The target was a bacterial cytosol non-specific dipeptidase.

Target sequence: MTQVDIAALSPQVVWQHFQTLCTIPRPSKHEQQLREFLRNWAESRNLETYVDEVGNLIIRKNATLGKEHVSGVILQGHLDMVTQANTGTVHDFFKDPIQPVLEDGWLIAKDTTLGADNGIGVALALAVLDSNDIAHGPIEVLLTVDEEAGMSGARLLQAGVLKGKWLFNIDTEEWGSYILAVLEVLMLK

Starting minibinder sequence: QPKKLYFIQLTIYPSRNKKGRPTLGVSAEPVPDEDDDDDDMDEDDEEEMREVVSDVLPLVNYLLSQ

Co-folded model of the target and the binder:
Amino acid sequence: MTQVDIAALSPQVVWQHFQTLCTIPRPSKHEQQLREFLRNWAESRNLETYVDEVGNLIIRKNATLGKEHVSGVILQGHLDMVTQANTGTVHDFFKDPIQPVLEDGWLIAKDTTLGADNGIGVALALAVLDSNDIAHGPIEVLLTVDEEAGMSGARLLQAGVLKGKWLFNIDTEEWGSYILAVLEVLMLK
Amino acid sequence: QPKKLYFIQLTIYPSRNKKGRPTLGVSAEPVPDEDDDDDDMDEDDEEEMREVVSDVLPLVNYLLSQ
Repeated sequence: MTQVDIAALSPQVVWQHFQTLCTIPRPSKHEQQLREFLRNWAESRNLETYVDEVGNLIIRKNATLGKEHVSGVILQGHLDMVTQANTGTVHDFFKDPIQPVLEDGWLIAKDTTLGADNGIGVALALAVLDSNDIAHGPIEVLLTVDEEAGMSGARLLQAGVLKGKWLFNIDTEEWGSYILAVLEVLMLK
Repeated sequence: QPKKLYFIQLTIYPSRNKKGRPTLGVSAEPVPDEDDDDDDMDEDDEEEMREVVSDVLPLVNYLLSQ
């Protein structure tokens, strides 16, 4: 079994961010480590951050020149991941990083959940925030605690906190099967 | 009129680029508001929605092409 650097997978900008997320524990109801990491990450890039009373994180990026008057968009994902492990596995989801590997055409975490939901969606949102070579209107990234807080969490924030009008909820379609399709080509090469 | 959030489902899926290499793709579909009547979105909002999707999808697709 060969350990693959997932940061070399296409598209690189998404997988590089996902690799970073794998290093940060983010169990449901215990997302504080990732929230603080992302807050610091955003602020080091001069992006405005806001954390509400329940722990949702908003990161704001100004429109590019000439797009200031376009209605704002919100890209929404969740901070937490499902934390499950096979019987007998020694893994502390509060301290230990997720270790992705390629096995039989799958990107998996051995004996634990991988965190692709919503780690890949969050990685895409971070890639949007980190981009500097395409025009866009104002962007907010909303990262909720707990996956069930998605659109209902956005409603609780509406009273002047979210500036955008259009909320894009980021999800993956049958993410296990689709991850397999992406990785099979790497194994064939 | 109170400001209303409009919801769009952005779905990430495995795909292949124009050279046949594995990549990720994205699609966007409006989410109907089941709790509200159809008369809350006027023609200006529908046109704006198409413009916003037309801005967001190329941005995302560009990043996924990298």

All structures and effects on binding were computed from predictions of the interface, and none was measured.

## Variant 1

With Gln9 to Thr and Arg16 to Phe in the binder's first strand, predicted binding rose. Thr9 gave up the glutamine's hydrogen bonds to target Asn169, while Phe16 met target Met187, where arginine had lacked a steady partner. The added nonpolar contact may have helped, but the replacements were not tested separately. Both were carried forward into the parent sequence, the best design so far.

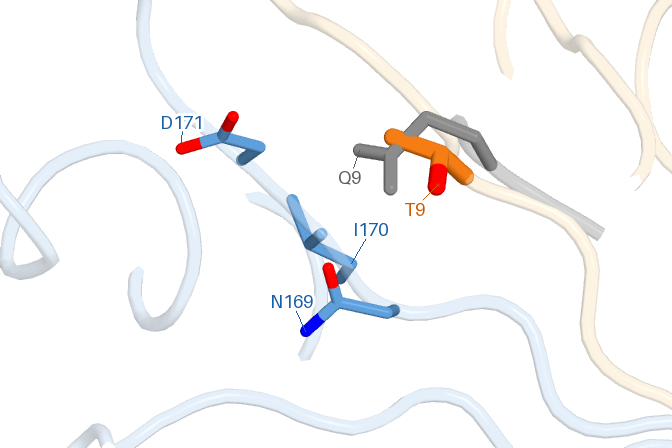
Gln9 to Thr, with the old side chain gray, the new one orange, and target Asn169, Ile170 and Asp171 blue. Throughout, dashed lines are the polar contacts of just the one model drawn; some don't hold up in repeat predictions, and the text doesn't count them.

## Variant 2

After Leu10 to Tyr in the binder's first strand and Glu48 to Asn in its helix, predicted binding was greatly reduced. Leu10 had rested against target Phe168 and Ile170. Glu48 had hydrogen-bonded to target Ser71 and Trp166 and formed a salt bridge with Lys165. The variant could not be placed reliably on the target, leaving the cause unresolved, and was discarded.

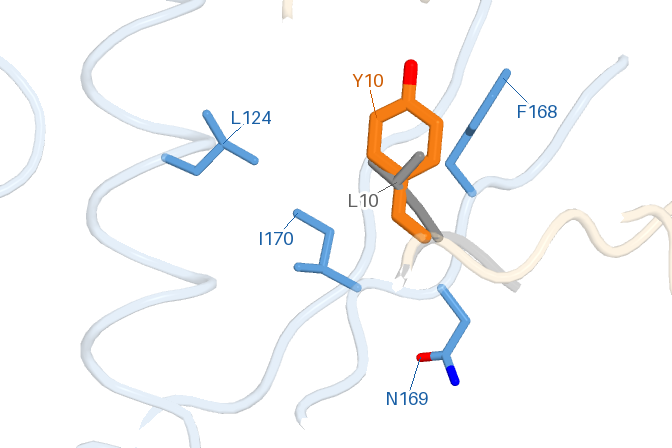
Leu10 to Tyr, with target Leu124, Phe168, Asn169 and Ile170.

## Variant 3

Introduced into the binder, Ile8 to Leu and Glu48 to Tyr severely compromised predicted affinity, and neither was kept. Leu8 preserved the strand's backbone hydrogen bonds and its contact with target Phe168. Tyr48 still lay against target Trp166 but lost the glutamate's hydrogen bonds and salt bridge. Removing the charge opposite target Lys165 was a plausible cause, although Leu8 may have contributed.

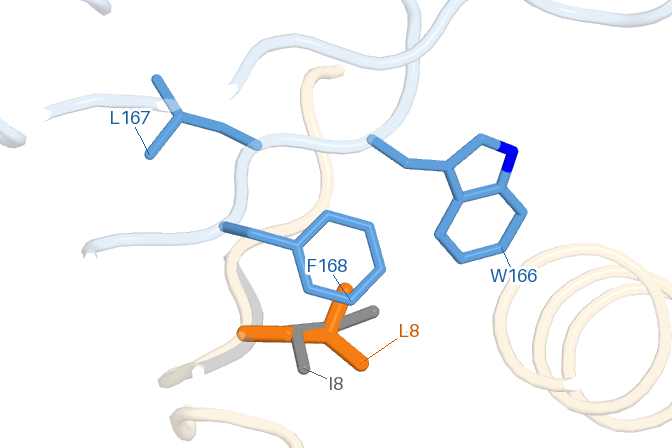
Ile8 to Leu, with target Trp166, Leu167 and Phe168.

## Variant 4

Lys3 to Arg, Phe16 to Arg, Val53 to Ile and Leu64 to Phe gave a design predicted to bind better than the parent sequence. Near the helix end, Leu64 had touched only target Pro11, whereas the larger Phe64 also reached Val14 and Leu124. Ile53 stayed against target Phe168, and the hydrogen bond from binder loop position 3 moved from target Gln158 to the Lys163 backbone. Restoring Arg16 removed the contact with target Met187. Broader hydrophobic packing may explain the gain, but no replacement was isolated. All four entered the parent sequence.

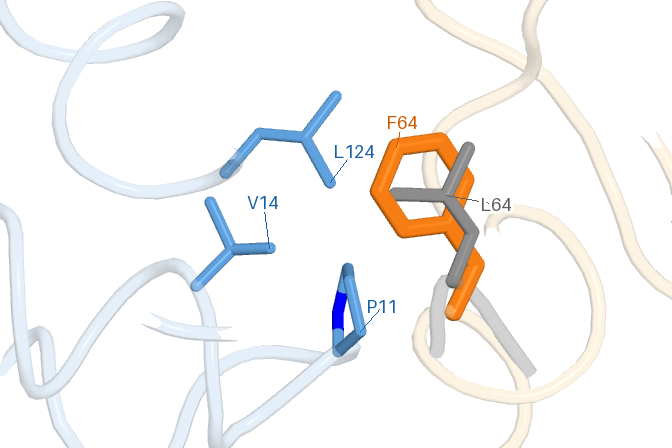
Leu64 to Phe, with target Pro11, Val14 and Leu124.

## Variant 5

Introducing Glu48 to Tyr and Gln66 to His into the binder sharply lowered its predicted affinity, and both were dropped. The terminal residue only grazed the target before and after. Tyr48 again touched target Trp166 without the polar bonds to Ser71, Lys165 and Trp166, suggesting that aromatic packing could not substitute for a carboxylate here.

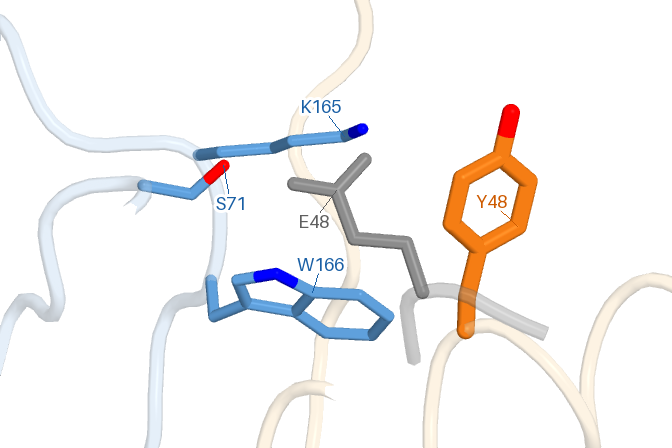
Glu48 to Tyr, with target Ser71, Lys165 and Trp166.

## Variant 6

Given Leu10 to Tyr and Val56 to Ala in the binder, modelled binding dropped steeply. Tyr10 kept the leucine's contacts and reached target Leu124, but brought a hydroxyl into nonpolar surroundings. In the helix, the smaller Ala56 lost target Val73 and only brushed Phe168. Either change could have disturbed the hydrophobic core, and neither was retained.

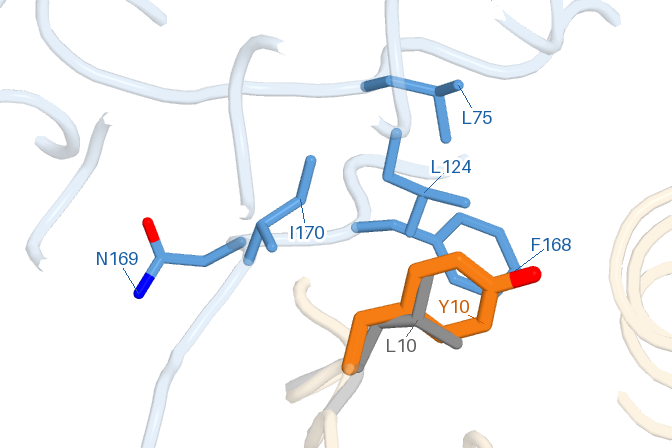
Leu10 to Tyr, with target Leu75, Leu124, Phe168 and Ile170.

## Variant 7

After Ile12 to Val alone in the binder's first strand, expected binding was much reduced. Ile12 had nestled against target Ile120, Leu124 and Ile170, and the variant yielded no dependable bound structure. Valine is just one carbon smaller, so this pocket probably needed the full reach of isoleucine, which was retained.

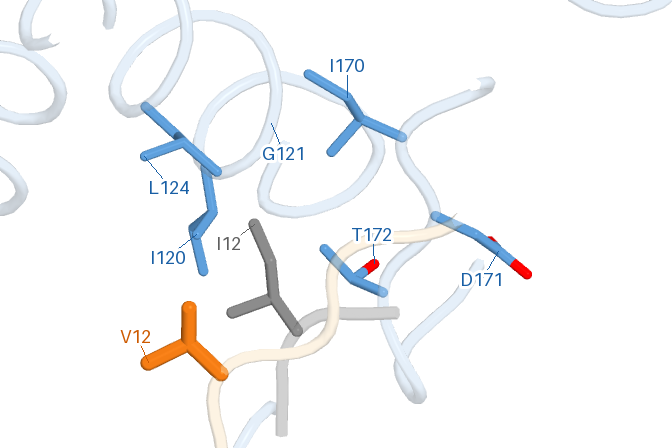
Ile12 to Val, overlaid on the parent's pose, with target Ile120, Leu124 and Ile170.

## Variant 8

Introduced into the binder's first strand, Thr9 to Arg left predicted affinity about the same. Threonine had only skimmed target Asn169 and Asp171, while the longer arginine hydrogen-bonded to the former and leaned on the latter. These polar contacts apparently added little net benefit, and Thr9 remained.

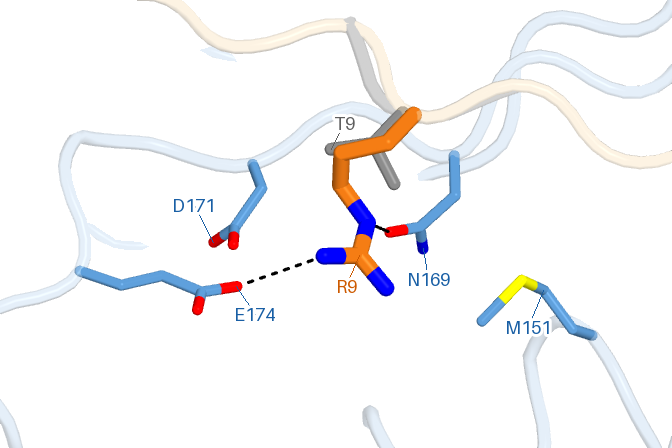
Thr9 to Arg, with target Met151, Asn169, Asp171 and Glu174.

## Variant 9

Tyr13 to Lys and Thr23 to Pro gave a design predicted to bind far more poorly than the parent sequence. Tyr13 had lain against target Glu173, while Thr23, in the binder's second strand, had scarcely met target Ser10 and Pro11. No reliable complex emerged, and the pair was rejected. Proline, which lacks a backbone amide hydrogen, may have disrupted the strand, but losing the aromatic ring could also have mattered.

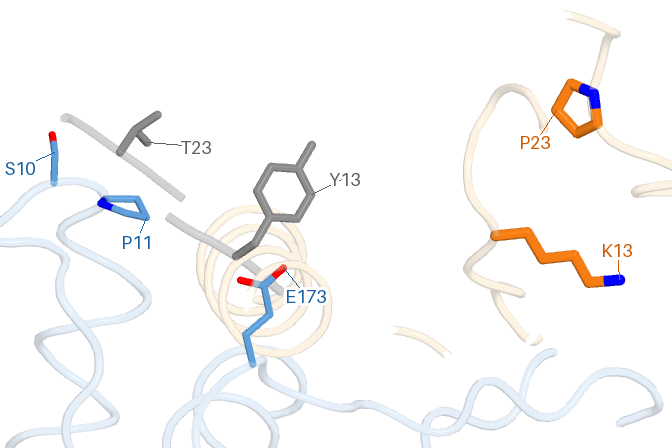
Tyr13 to Lys and Thr23 to Pro, overlaid on the parent's pose, with target Ser10, Pro11 and Glu173.

## Variant 10

Introducing Arg3 to Trp and Ile8 to Trp into the binder greatly lowered its computed affinity. Trp3 traded a hydrogen bond to target Lys163 for packing against Leu162. Trp8 kept the isoleucine's partners, but binder Glu48 lost its hydrogen bond to target Trp166, and binder Val52 left target Phe168. The added bulk may have displaced the helix. Neither replacement was kept.

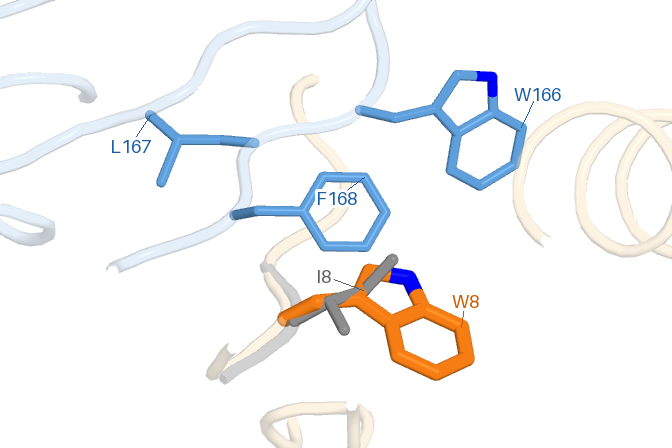
Ile8 to Trp, with target Trp166, Leu167 and Phe168.

## Variant 11

With Leu5 to Gln in the binder's opening loop and Leu63 to Tyr in its helix, predicted binding fell sharply. Position 5 shifted from target Ala154 and Lys165 to Leu157. Tyr63 reached target Val13 and Ser131 and hydrogen-bonded to the Ala127 backbone, but lost Val128 and Ile134. The more polar side chains apparently did not make up for the leucines' packing, and the parent sequence stood.

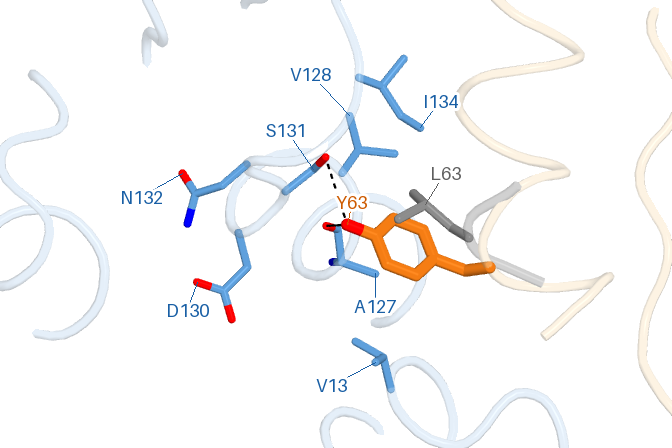
Leu63 to Tyr, with target Val13, Ala127, Val128, Ser131 and Ile134.

## Variant 12

After Arg16 to Glu and Phe64 to Leu in the binder, predicted binding was heavily reduced. The bound arrangement became uncertain, and both were discarded. Phe64 had covered target Pro11, Val14 and Leu124, whereas Arg16 had no consistent partner. Because earlier designs had accommodated Leu64, the charge reversal may have contributed, although the contacts did not explain so large a loss.

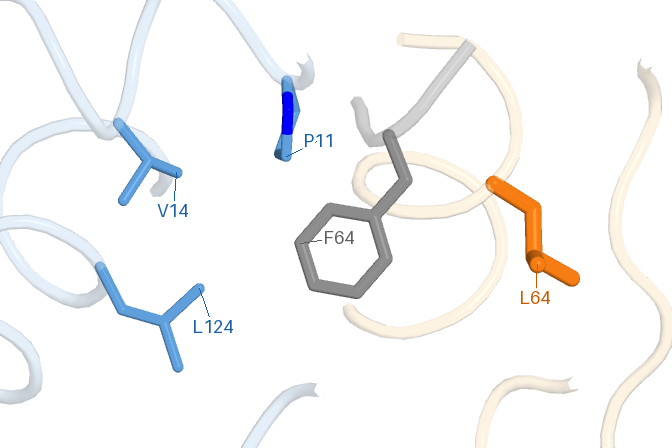
Phe64 to Leu, with target Pro11, Val14 and Leu124.

## Variant 13

Introduced into the binder's first and second strands, Thr9 to Lys and Glu29 to Val compromised predicted affinity. Lys9 gained a salt bridge to target Asp171, which threonine had only grazed, and position 29 made no lasting target contact in either form. The contacts did not account for the decline. Neither replacement was adopted.

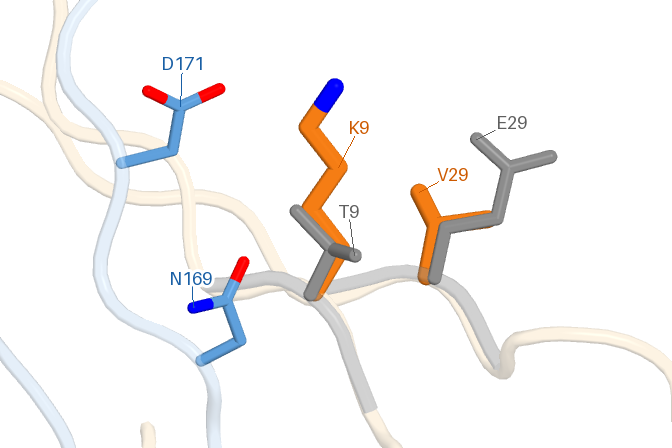
Thr9 to Lys and Glu29 to Val, with target Asn169 and Asp171.

## Variant 14

Leu5 to Lys, Glu48 to Pro, Ile53 to Leu and Tyr62 to Leu gave a design expected to bind far worse than the parent sequence. It had no trustworthy placement and was set aside. The replacements put a positive charge where binder Leu5 had met target Lys165, and removed both the Glu48 carboxylate and the tyrosine that had hydrogen-bonded to target Asp133. Proline may also have distorted the helix, but these effects could not be separated.

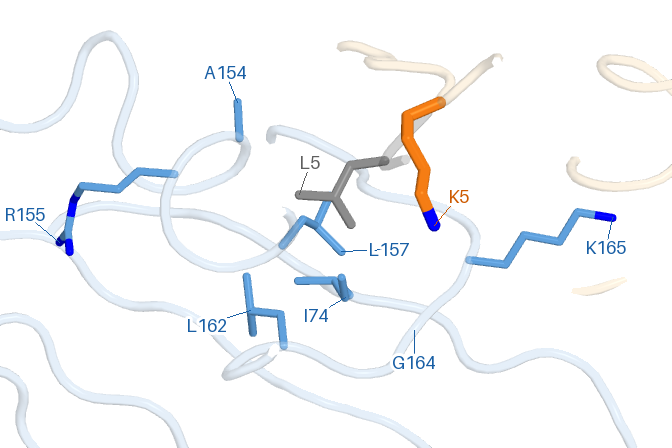
Leu5 to Lys, with target Ala154, Arg155, Leu157 and Lys165.

## Variant 15

Introducing Pro14 to Glu and Glu48 to Gln into the binder lowered its predicted affinity drastically. Pro14, in the first strand, had contacted the nonpolar target Val182, and the variant's own contacts could not be assigned with confidence. Glutamine resembles glutamate in size but cannot form a salt bridge, so the result fitted a need for charge at position 48, although Glu14 could equally have been responsible. Both were dropped.

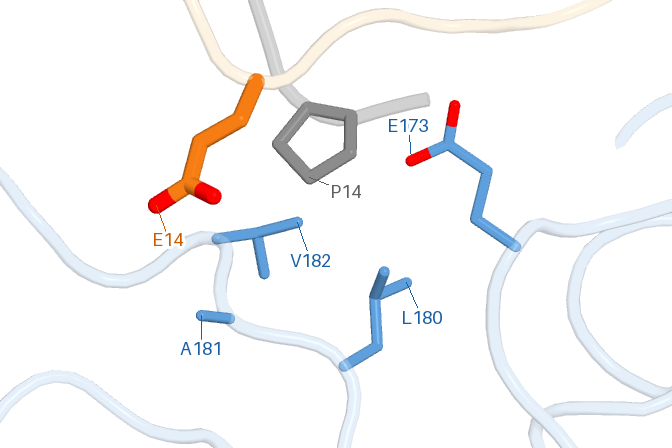
Pro14 to Glu, overlaid on the parent's pose, with target Glu173, Leu180, Ala181 and Val182.

## Variant 16

Given Tyr6 to Phe in the binder's first strand, modelled binding stayed roughly level. Phe6 preserved the backbone hydrogen bonds to target Lys165 and Leu167 and the packing against Lys165 and Trp166. The hydroxyl therefore seemed dispensable, though the parent sequence kept Tyr6.

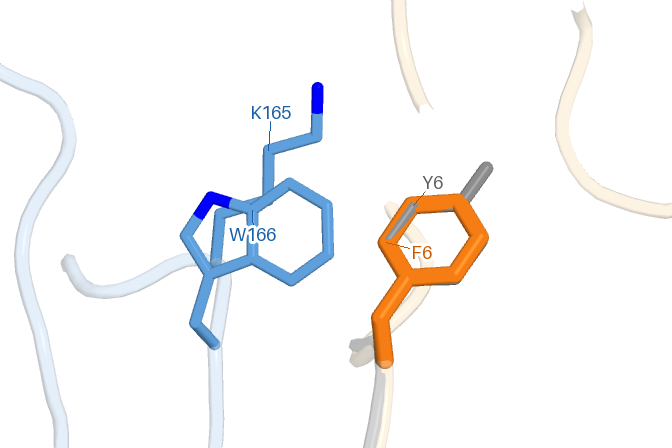
Tyr6 to Phe, with target Lys165 and Trp166.

## Variant 17

After Leu59 to Phe in the binder's helix, predicted binding improved. Phe59 retained the leucine's contacts with target Val128 and Ile134 and extended to Ser131 and His136, while binder Leu63 lost touch with Ile134. The ring probably filled the space between this target helix and its adjoining loop more completely. The replacement joined the parent sequence.

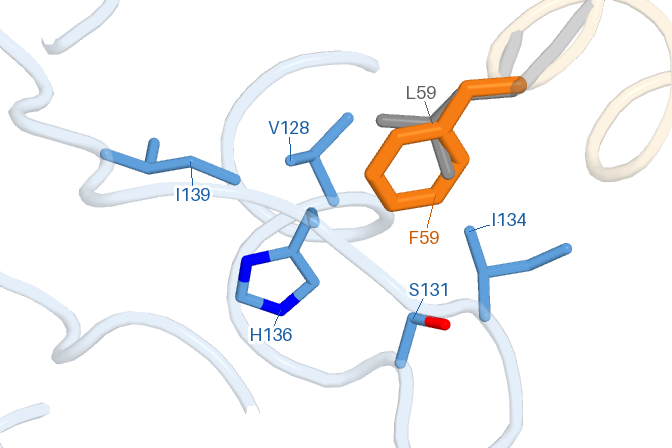
Leu59 to Phe, with target Val128, Ser131, Ile134 and His136.

## Variant 18

Introduced together into the binder, Leu10 to Phe, Thr23 to Tyr, Val56 to Trp and Phe64 to Ile severely compromised predicted affinity. Trp56 added contacts with target Leu75, Val128 and Ile139. However, Phe10 lost target Ile170, Ile64 lost target Val14 and Leu124, and Tyr23 found no stable partner. Crowding in the core and thinner packing at the helix end may have outweighed the gains. None was carried forward.

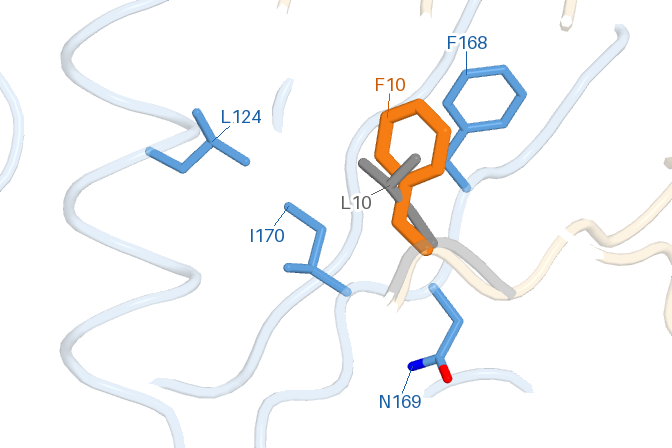
Leu10 to Phe, with target Leu124, Phe168, Asn169 and Ile170.

## Resulting design and target preferences

Variant 17 was the best overall and was predicted to bind far better than the starting design. It carried Lys3 to Arg, Gln9 to Thr, Val53 to Ile, Leu59 to Phe and Leu64 to Phe, and its interface was modelled with confidence.

Final sequence: QPRKLYFITLTIYPSRNKKGRPTLGVSAEPVPDEDDDDDDMDEDDEEEMREVISDVLPFVNYLFSQ

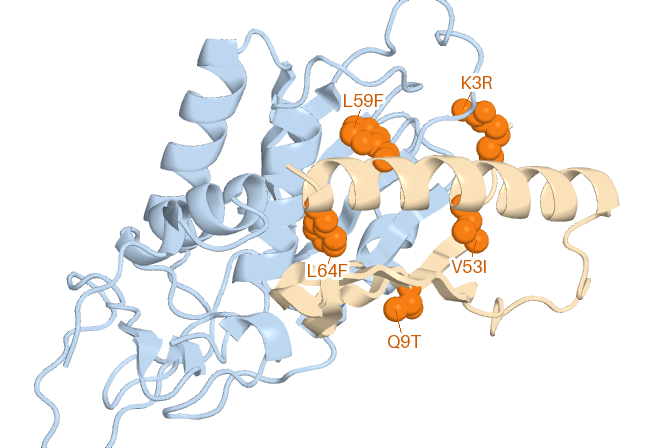
The final complex, with the target pale blue, the binder pale orange, and side chains differing from the start as orange spheres.

The predictions favored a binder strand whose positions 6, 8, 10 and 12 paired through the backbone with target Lys165 to Glu173. Tyrosine or phenylalanine suited position 6, while the best designs kept the aliphatic Ile8, Leu10 and Ile12, with the evidence most direct for Ile12. Extra polar contacts from position 9 brought no evident benefit.

Along the binder's helix, the predictions favored an acidic Glu48 opposite target Lys165, medium-sized hydrophobic residues at 52, 53 and 56 around target Phe168, and Leu63 against target Ala127 and Val128. Phenylalanine was preferred at 59 and probably at 64.

The clearest change to avoid was shortening Ile12. Designs with aromatic residues at 8 or 10, alanine or tryptophan at 56, polar residues at 5, a neutral residue at 48 or proline at 23 also fared much worse in the predictions, although each was tested only alongside other replacements.